An aspartate juts from a loop just past one of the target's helices, placing a negative charge beside a largely nonpolar surface. The target is an AfsR/SARP family transcriptional regulator from Micromonosporaceae, possibly a single domain of it, and the binder is a nanobody. Every structure here, and every gain, loss or tie, is computed rather than measured.

Target sequence: MTVQFRVLGPPEVVRNGRVVPLGGPKQQALLALFLLRPNRFVAAGWLVDALWDARPPASAQTTLRTYVAGLRRAVEPQRSHREPARVLRSHPRGYELRVDADAVDADGVLGG

Starting nanobody: EVQLVESGGGLVQAGGSLRLSCVASGIDIRLIVIAWYRQPPGNERDWVATIISQFIFFADSVKGRFTVSRDNAKNTLYLQMNSLEPEDTATYYCWDRFDEIWGQGTLVTVSS

Structure prediction before any mutation:
């Protein structure tokens, strides 16, 4: 399975040569947030603040978890229940998108 | 070393328009998440807009009147403010969410 990411235009996950649908603008913005800081811990509270700024809804944390689950399925559609998540990792208070340098179209821009 | 500088503020009559600029230096504008905030005289800063990649989210109070554009060659983000009202009077700041860097602000005064 080959997974590539695009961030210089619309944020996209490309799996086996095909763009994977990510949903609406907030789900796509979530991918962009991870791709702008790849291979780094990003706090869930920070993501909520970035996506919903002034007035996050009461459901924001639950909605974020739903968005992350959808993004995880896009990047790791089939993994054994015994395997740790390799690409979109969960931590106690946040997440980390792990990507190889050659898997993102913005390598020279992101300091790749 | 990373700096944000706002400009384009001034005095304008109600119903008028202004375009604010936020010029980044020390970092590529494509690699940051910028928010616009405004601080009315004697009040706390209020969120105006957030820009994540190509996605733009606005506060309800400005939705439909304000737009955002970006000039990557000039490393500049623009806030186009139309149909201005006296309640839009404030010092406007751009803010880099990742680096937590504020610009110095530009004053907008809307006369009735």

Positions are numbered sequentially along each chain, not by an antibody scheme. Each variant is made from the running best and compared with it.

## Position 54

The first mutation is Q to I at position 54, in the binder's CDR2, where the glutamine rests against target P10. Does it raise predicted binding?

It does, and this variant becomes the running best. I54 keeps the contact, and a nonpolar side chain probably suits the proline ring better than an amide. Binder S53 also gains a hydrogen bond to the backbone of target G9, and binder D99 a salt bridge to target R37.

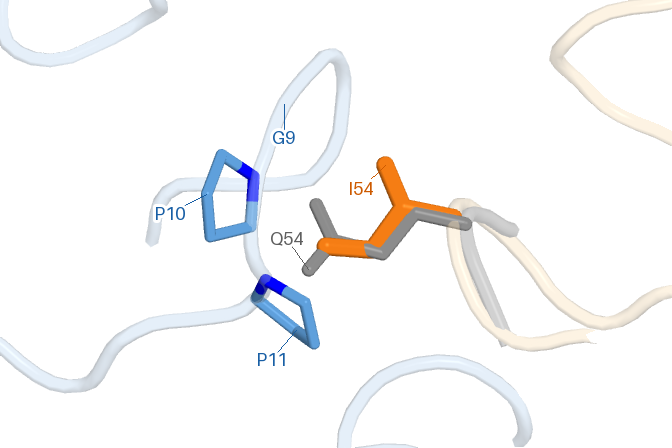
Q to I at position 54 beside target G9, P10 and P11, with the old side chain gray, the new one orange and target residues blue. In every panel, a dashed line is a polar contact in that particular model; the discussion ignores those that don't recur across predictions.

## Positions 31, 55 and 97

This variant combines L to Y at position 31, F to Y at 55 and R to K at 97. In CDR1, L31 touches target L36. In CDR2, F55 covers target P11, P25, Q28 and A29. In CDR3, R97 lies against target W46 and A50 and pairs with D53. Is this a predicted improvement?

No, a regression. Y31 moves to target L110, Y55 hydrogen-bonds to Q28 but leaves P25, and K97 keeps the salt bridge but loses W46. The bonds just gained by binder S53 and D99 disappear. No single mutation can be blamed.

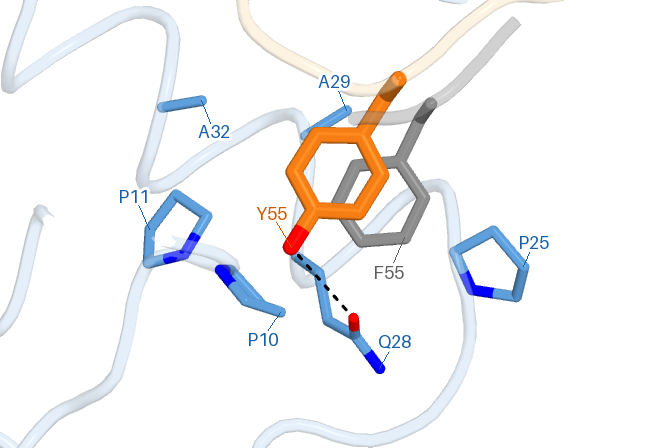
F to Y at position 55 near target P11, P25, Q28 and A29.

## Positions 50, 53 and 98

Next come T to V at position 50, S to P at 53 and F to L at 98. Binder T50 and S53 hydrogen-bond to target D53 and the G9 backbone respectively, while F98 nestles against target L36, R37 and W46. Is modelled binding tightened or loosened?

Greatly loosened, by the look of it, with no reliable placement for the nanobody. Removing both hydroxyls may contribute, though the mutations cannot be separated.

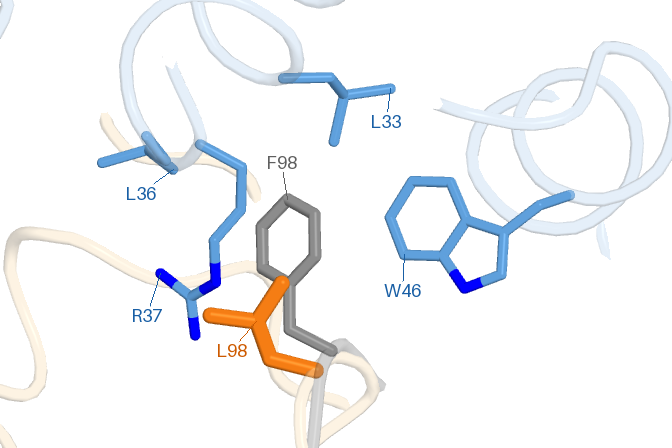
F to L at position 98, laid onto the earlier design's pose, with target L33, L36, R37 and W46.

## Position 31

L to M at position 31 replaces the branched side chain touching target L36 with a flexible one. Does that raise predicted binding?

It doesn't; it lowers it. M31 touches the same leucine, so the contacts leave the drop unexplained.

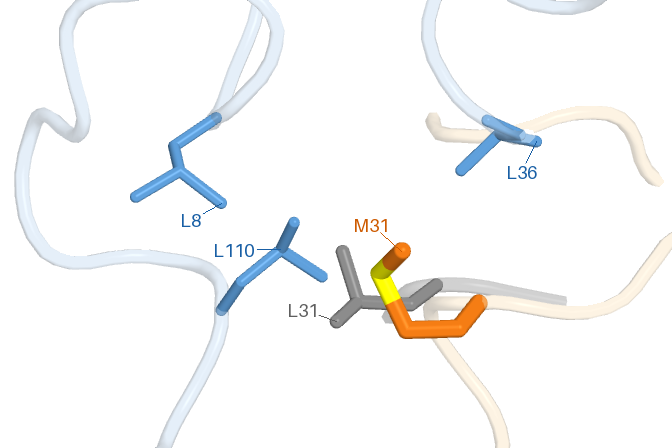
L to M at position 31 near target L8, L36 and L110.

## Position 97

R to W at position 97 replaces the arginine that meets target W46, A50 and D53. Does the variant improve computed binding?

No, it is a large regression, and no trustworthy complex emerges. A bulky, neutral ring cannot form the salt bridge to target D53 and may not fit the space.

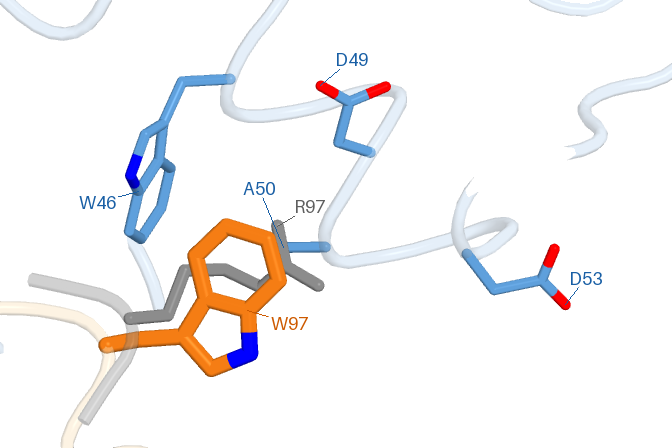
R to W at position 97 near target W46, D49, A50 and D53.

## Position 98

With F to M at position 98, in place of the ring against target L36, R37 and W46, is predicted binding tightened or loosened?

Seemingly neither, so F98 stays. M98 still meets target L36 and W46, and its backbone hydrogen-bonds to R37, while binder D99 loses its salt bridge. Methionine may be pliable enough to cover much of what the ring covers.

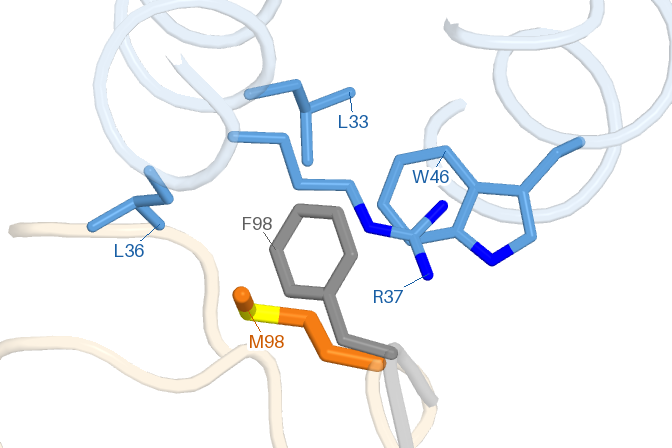
F to M at position 98 with target L33, L36, R37 and W46.

## Position 99

D to E at position 99 lengthens the CDR3 acid that pairs with target R37. Does it raise predicted binding?

It doesn't; binding is about flat, and D99 stays. E99 finds no lasting partner, which suggests that this salt bridge contributes little.

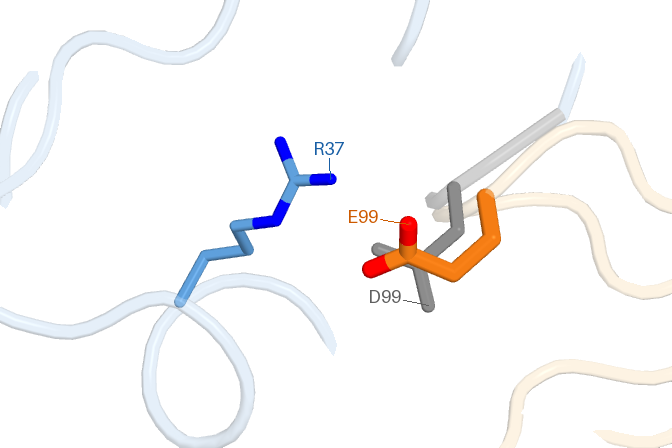
D to E at position 99 beside target R37.

## Positions 31, 55 and 56

This variant makes L to M at position 31, F to N at 55 and I to V at 56. Binder L31 touches target L36, F55 spans target P11, P25, Q28 and A29, and I56 has no steady contact. Is it a computed improvement?

Yes, and all three mutations enter the running best. M31 now reaches target A106, V109 and L110 as well as L36, and binder R30 meets target L8. N55 touches only P25, and V56 stays clear. Since M31 alone does worse, its value seems to depend on the CDR2 changes, which may let the nanobody settle differently.

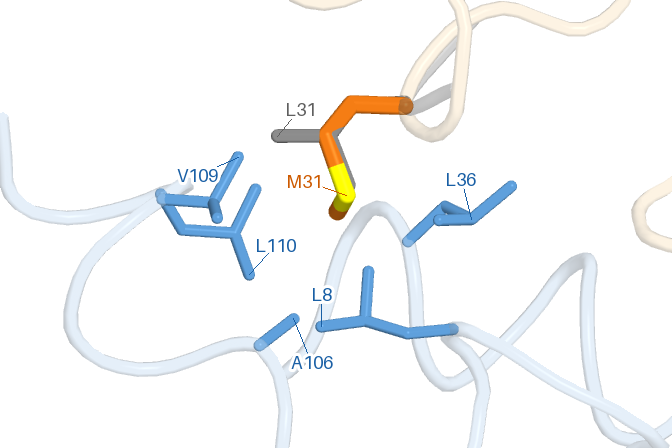
L to M at position 31 among target L8, L36, A106, V109 and L110.

## Position 28

D to P at position 28 alters a CDR1 residue lying against target V109. Is modelled binding tightened or loosened?

Much loosened, it appears. P28 leaves the target, and binder M31 loses target A106. Proline's rigid backbone may distort the loop that presents the methionine.

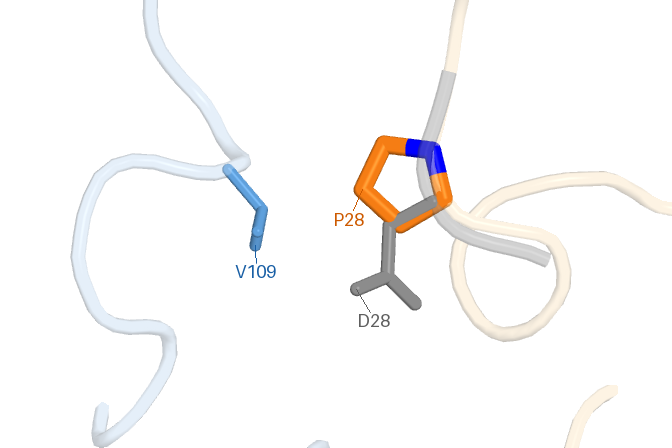
D to P at position 28 near target V109.

## Position 35

A to R at position 35 puts a long, positive side chain at the end of CDR1, where the alanine makes no lasting contact. Does it raise predicted binding?

It does, and R35 joins the running best. It forms salt bridges with target D49 and D53 and hydrogen-bonds to the D49 backbone. Binder R97 gives up target A50 and D53 to pair with D49, while binder T50 packs against target D53 and binder V33 leaves target L33. The gain likely comes from matching the acidic patch more fully.

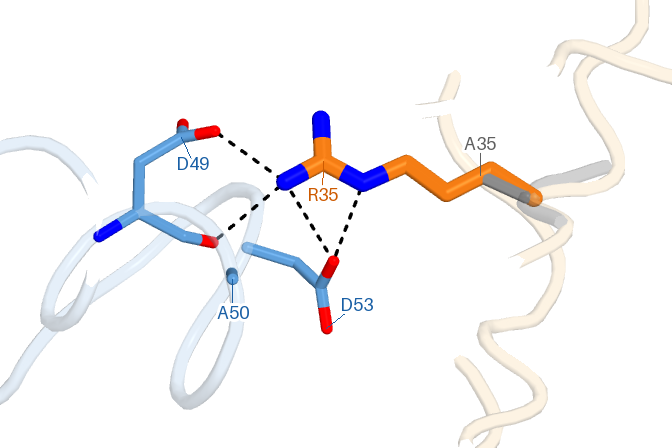
A to R at position 35 with target D49, A50 and D53.

## Position 53

S to L at position 53 replaces the serine that bonds to the target G9 backbone and touches P11. Is this a predicted improvement?

No, a large regression. L53 reaches target V7, A32 and L36, but the hydrogen bond goes. In CDR1, D28 loses target V109, R30 loses L8, and M31 loses a backbone bond to R37. The larger side chain probably pushes that loop out of place.

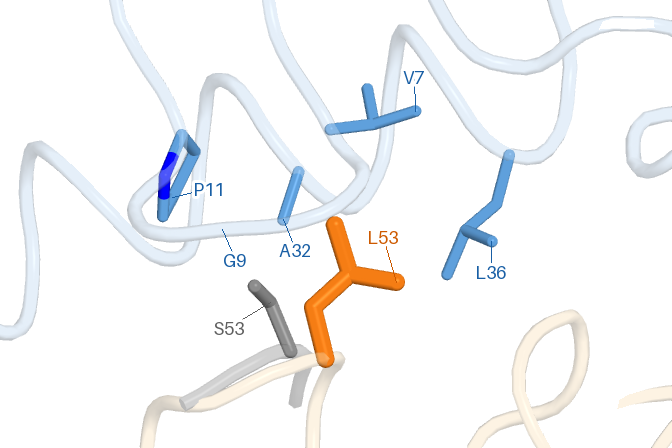
S to L at position 53 among target V7, G9, P11, A32 and L36.

## Position 100

E to N at position 100 neutralizes a CDR3 residue with no steady target contact. Is computed binding tightened or loosened?

Loosened, by the look of it. N100 also stays clear, yet binder M31 loses its backbone bond to target R37. The effect seems indirect, and the contacts do not reveal how it arises.

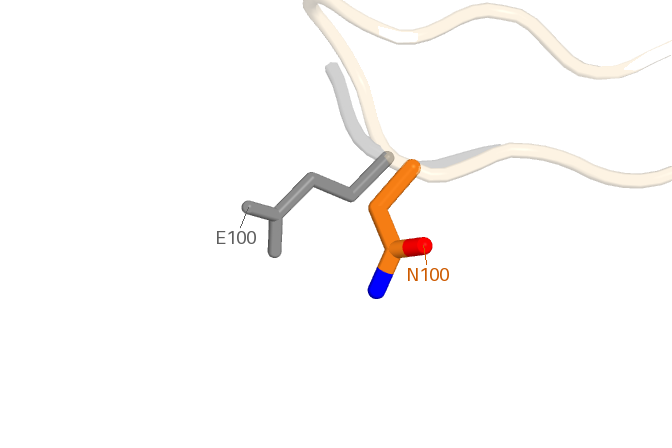
E to N at position 100, with no target residue close enough to draw.

## Positions 28, 53 and 100

Here D to P at position 28, S to L at 53 and E to N at 100 come together. Binder D28 touches target V109, S53 meets target G9 and P11, and E100 has no partner. Does the combination raise predicted binding?

It doesn't; it lowers it sharply. P28 keeps V109 this time, L53 touches target V7, P11 and A32, and N100 stays free. Binder I54 gains target P11 and N55 gains A29, but I52 loses A29 and M31 loses R37 and A106. Mutations that each hurt alone apparently fail to rescue one another.

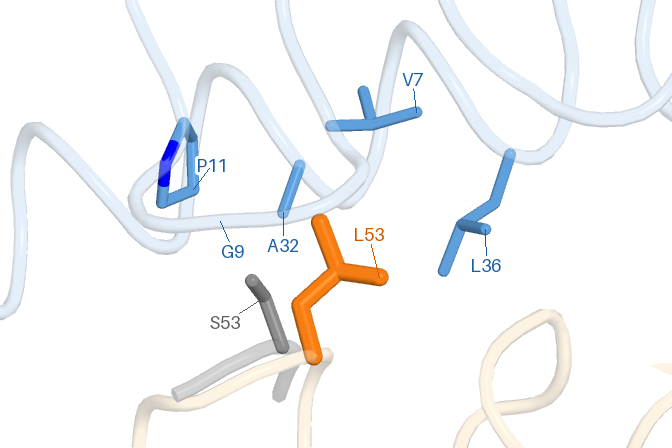
S to L at position 53, in the variant with P28 and N100, among target V7, G9, P11, A32 and L36.

## Positions 53, 58 and 100

This variant joins S to L at position 53, F to Y at 58 and E to N at 100. Of the old residues, only S53 has steady contacts, with target G9 and P11. Is it a modelled improvement?

No, a steep regression. L53 meets target V7 and A32, while Y58 and N100 stay clear. Binder I54 and N55 again gain target P11 and A29, but CDR1 suffers the same losses as with L53 alone, making the leucine the likeliest cause.

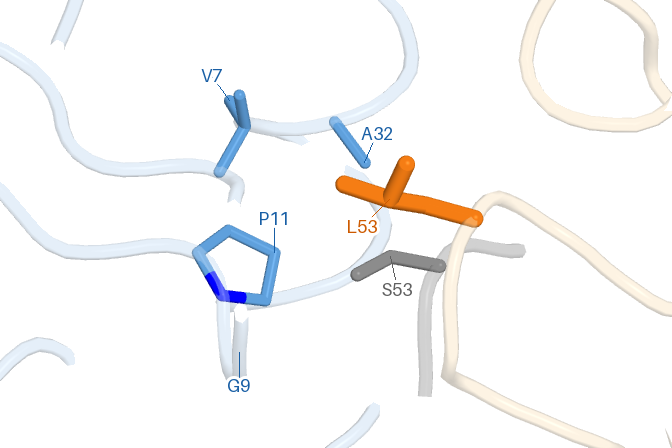
S to L at position 53, in the variant with Y58 and N100, near target V7, G9, P11 and A32.

## Position 50

T to H at position 50 replaces the CDR2 threonine that touches and hydrogen-bonds to target D53. Is predicted binding tightened or loosened?

Loosened, it seems. H50 bonds to the target L51 backbone and touches W52, and binder V33 regains target L33. However, binder R35 loses its bridge to D53, and framework W47 loses target A54. The ring probably disrupts the arrangement around the aspartate.

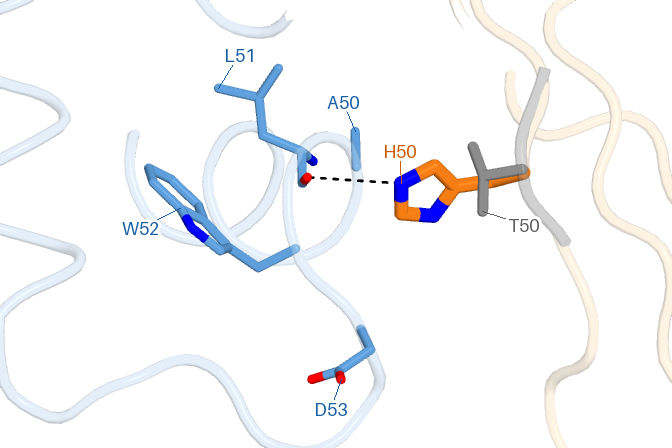
T to H at position 50 with target A50, L51, W52 and D53.

## Position 98 again

F to L at position 98, now on its own, shrinks the side chain against target L36, R37 and W46. Does it raise computed binding?

It doesn't; it lowers it. L98 keeps those partners, but binder M31 trades its bond to target R37 for contact with V7 and L8. Binder W47 and T50 lose packing on target A54 and D53 respectively. Branched leucine may fill this spot less well than phenylalanine or the longer methionine.

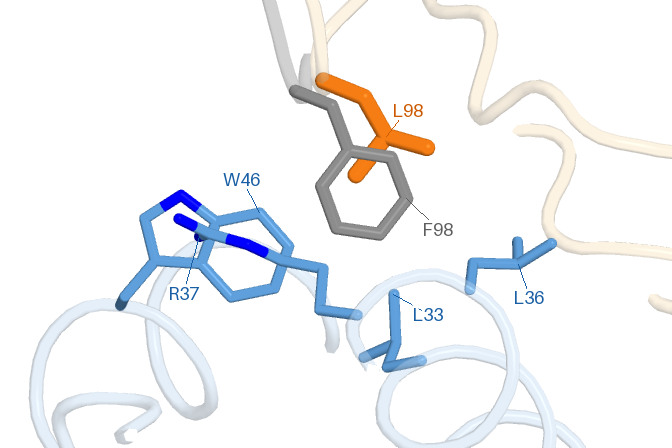
F to L at position 98 with target L33, L36, R37 and W46.

## Positions 30, 54 and 55

R to S at position 30, I to L at 54 and N to E at 55 replace residues touching target L8, P10 and P25 respectively. Does the variant improve predicted binding?

No, it is a severe regression, with no dependable docking. Lost packing or a new charge beside the target's prolines could matter, but the cause is unresolved.

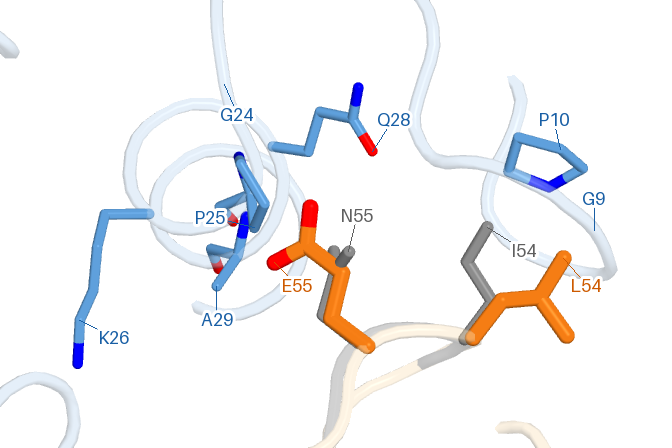
N to E at position 55 and I to L at 54, laid onto the earlier design's pose, near target P10, P25, K26, Q28 and A29.

## Position 58

F to Y at position 58 adds a hydroxyl to a ring with no lasting target contact. Is modelled binding tightened or loosened?

Seemingly neither, so F58 stays. Y58 also remains off the target, which probably explains the tie, although binder W47 and T50 lose some packing.

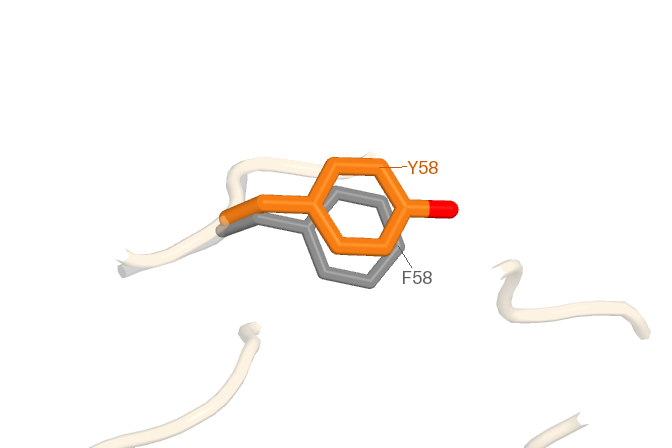
F to Y at position 58, with no target residue close enough to draw.

## What the target wants

The overall best carries M31, R35, I54, N55 and V56. It is predicted to bind far better than the start, with a confidently modelled interface.

Final nanobody: EVQLVESGGGLVQAGGSLRLSCVASGIDIRMIVIRWYRQPPGNERDWVATIISINVFFADSVKGRFTVSRDNAKNTLYLQMNSLEPEDTATYYCWDRFDEIWGQGTLVTVSS

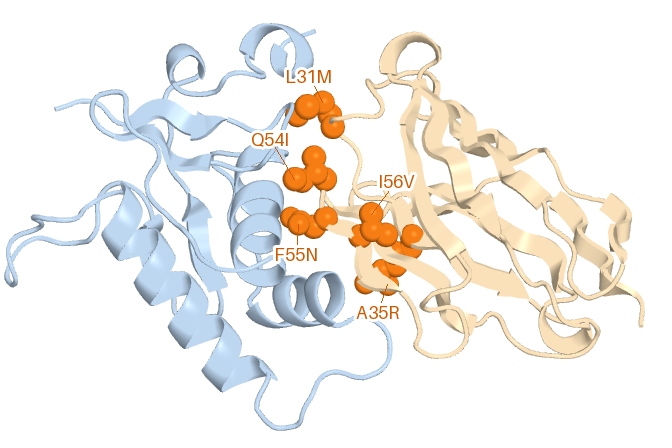
The whole final complex, with the target pale blue, the binder pale orange and side chains that differ from the start as orange spheres.

The predictions favor positive charge facing target D49 and D53, supplied by binder R35 and R97, with the small hydroxyl-bearing T50 and framework W47 alongside. They favor nonpolar side chains elsewhere: binder I54 on target P10, I52 and F57 around target A29, and F98 against target L36 and W46, where methionine does about as well. Binder M31 suits the patch of target L36, A106, V109 and L110, though it is favored only in company with N55 and V56. At binder position 53, they favor a small serine that bonds to the target G9 backbone.

On the binder, the predictions argue against proline at 28, histidine at 50, leucine at 53 or 98, tryptophan at 97 and asparagine at 100. They also warn against trading a well-placed polar bond for extra nonpolar contact.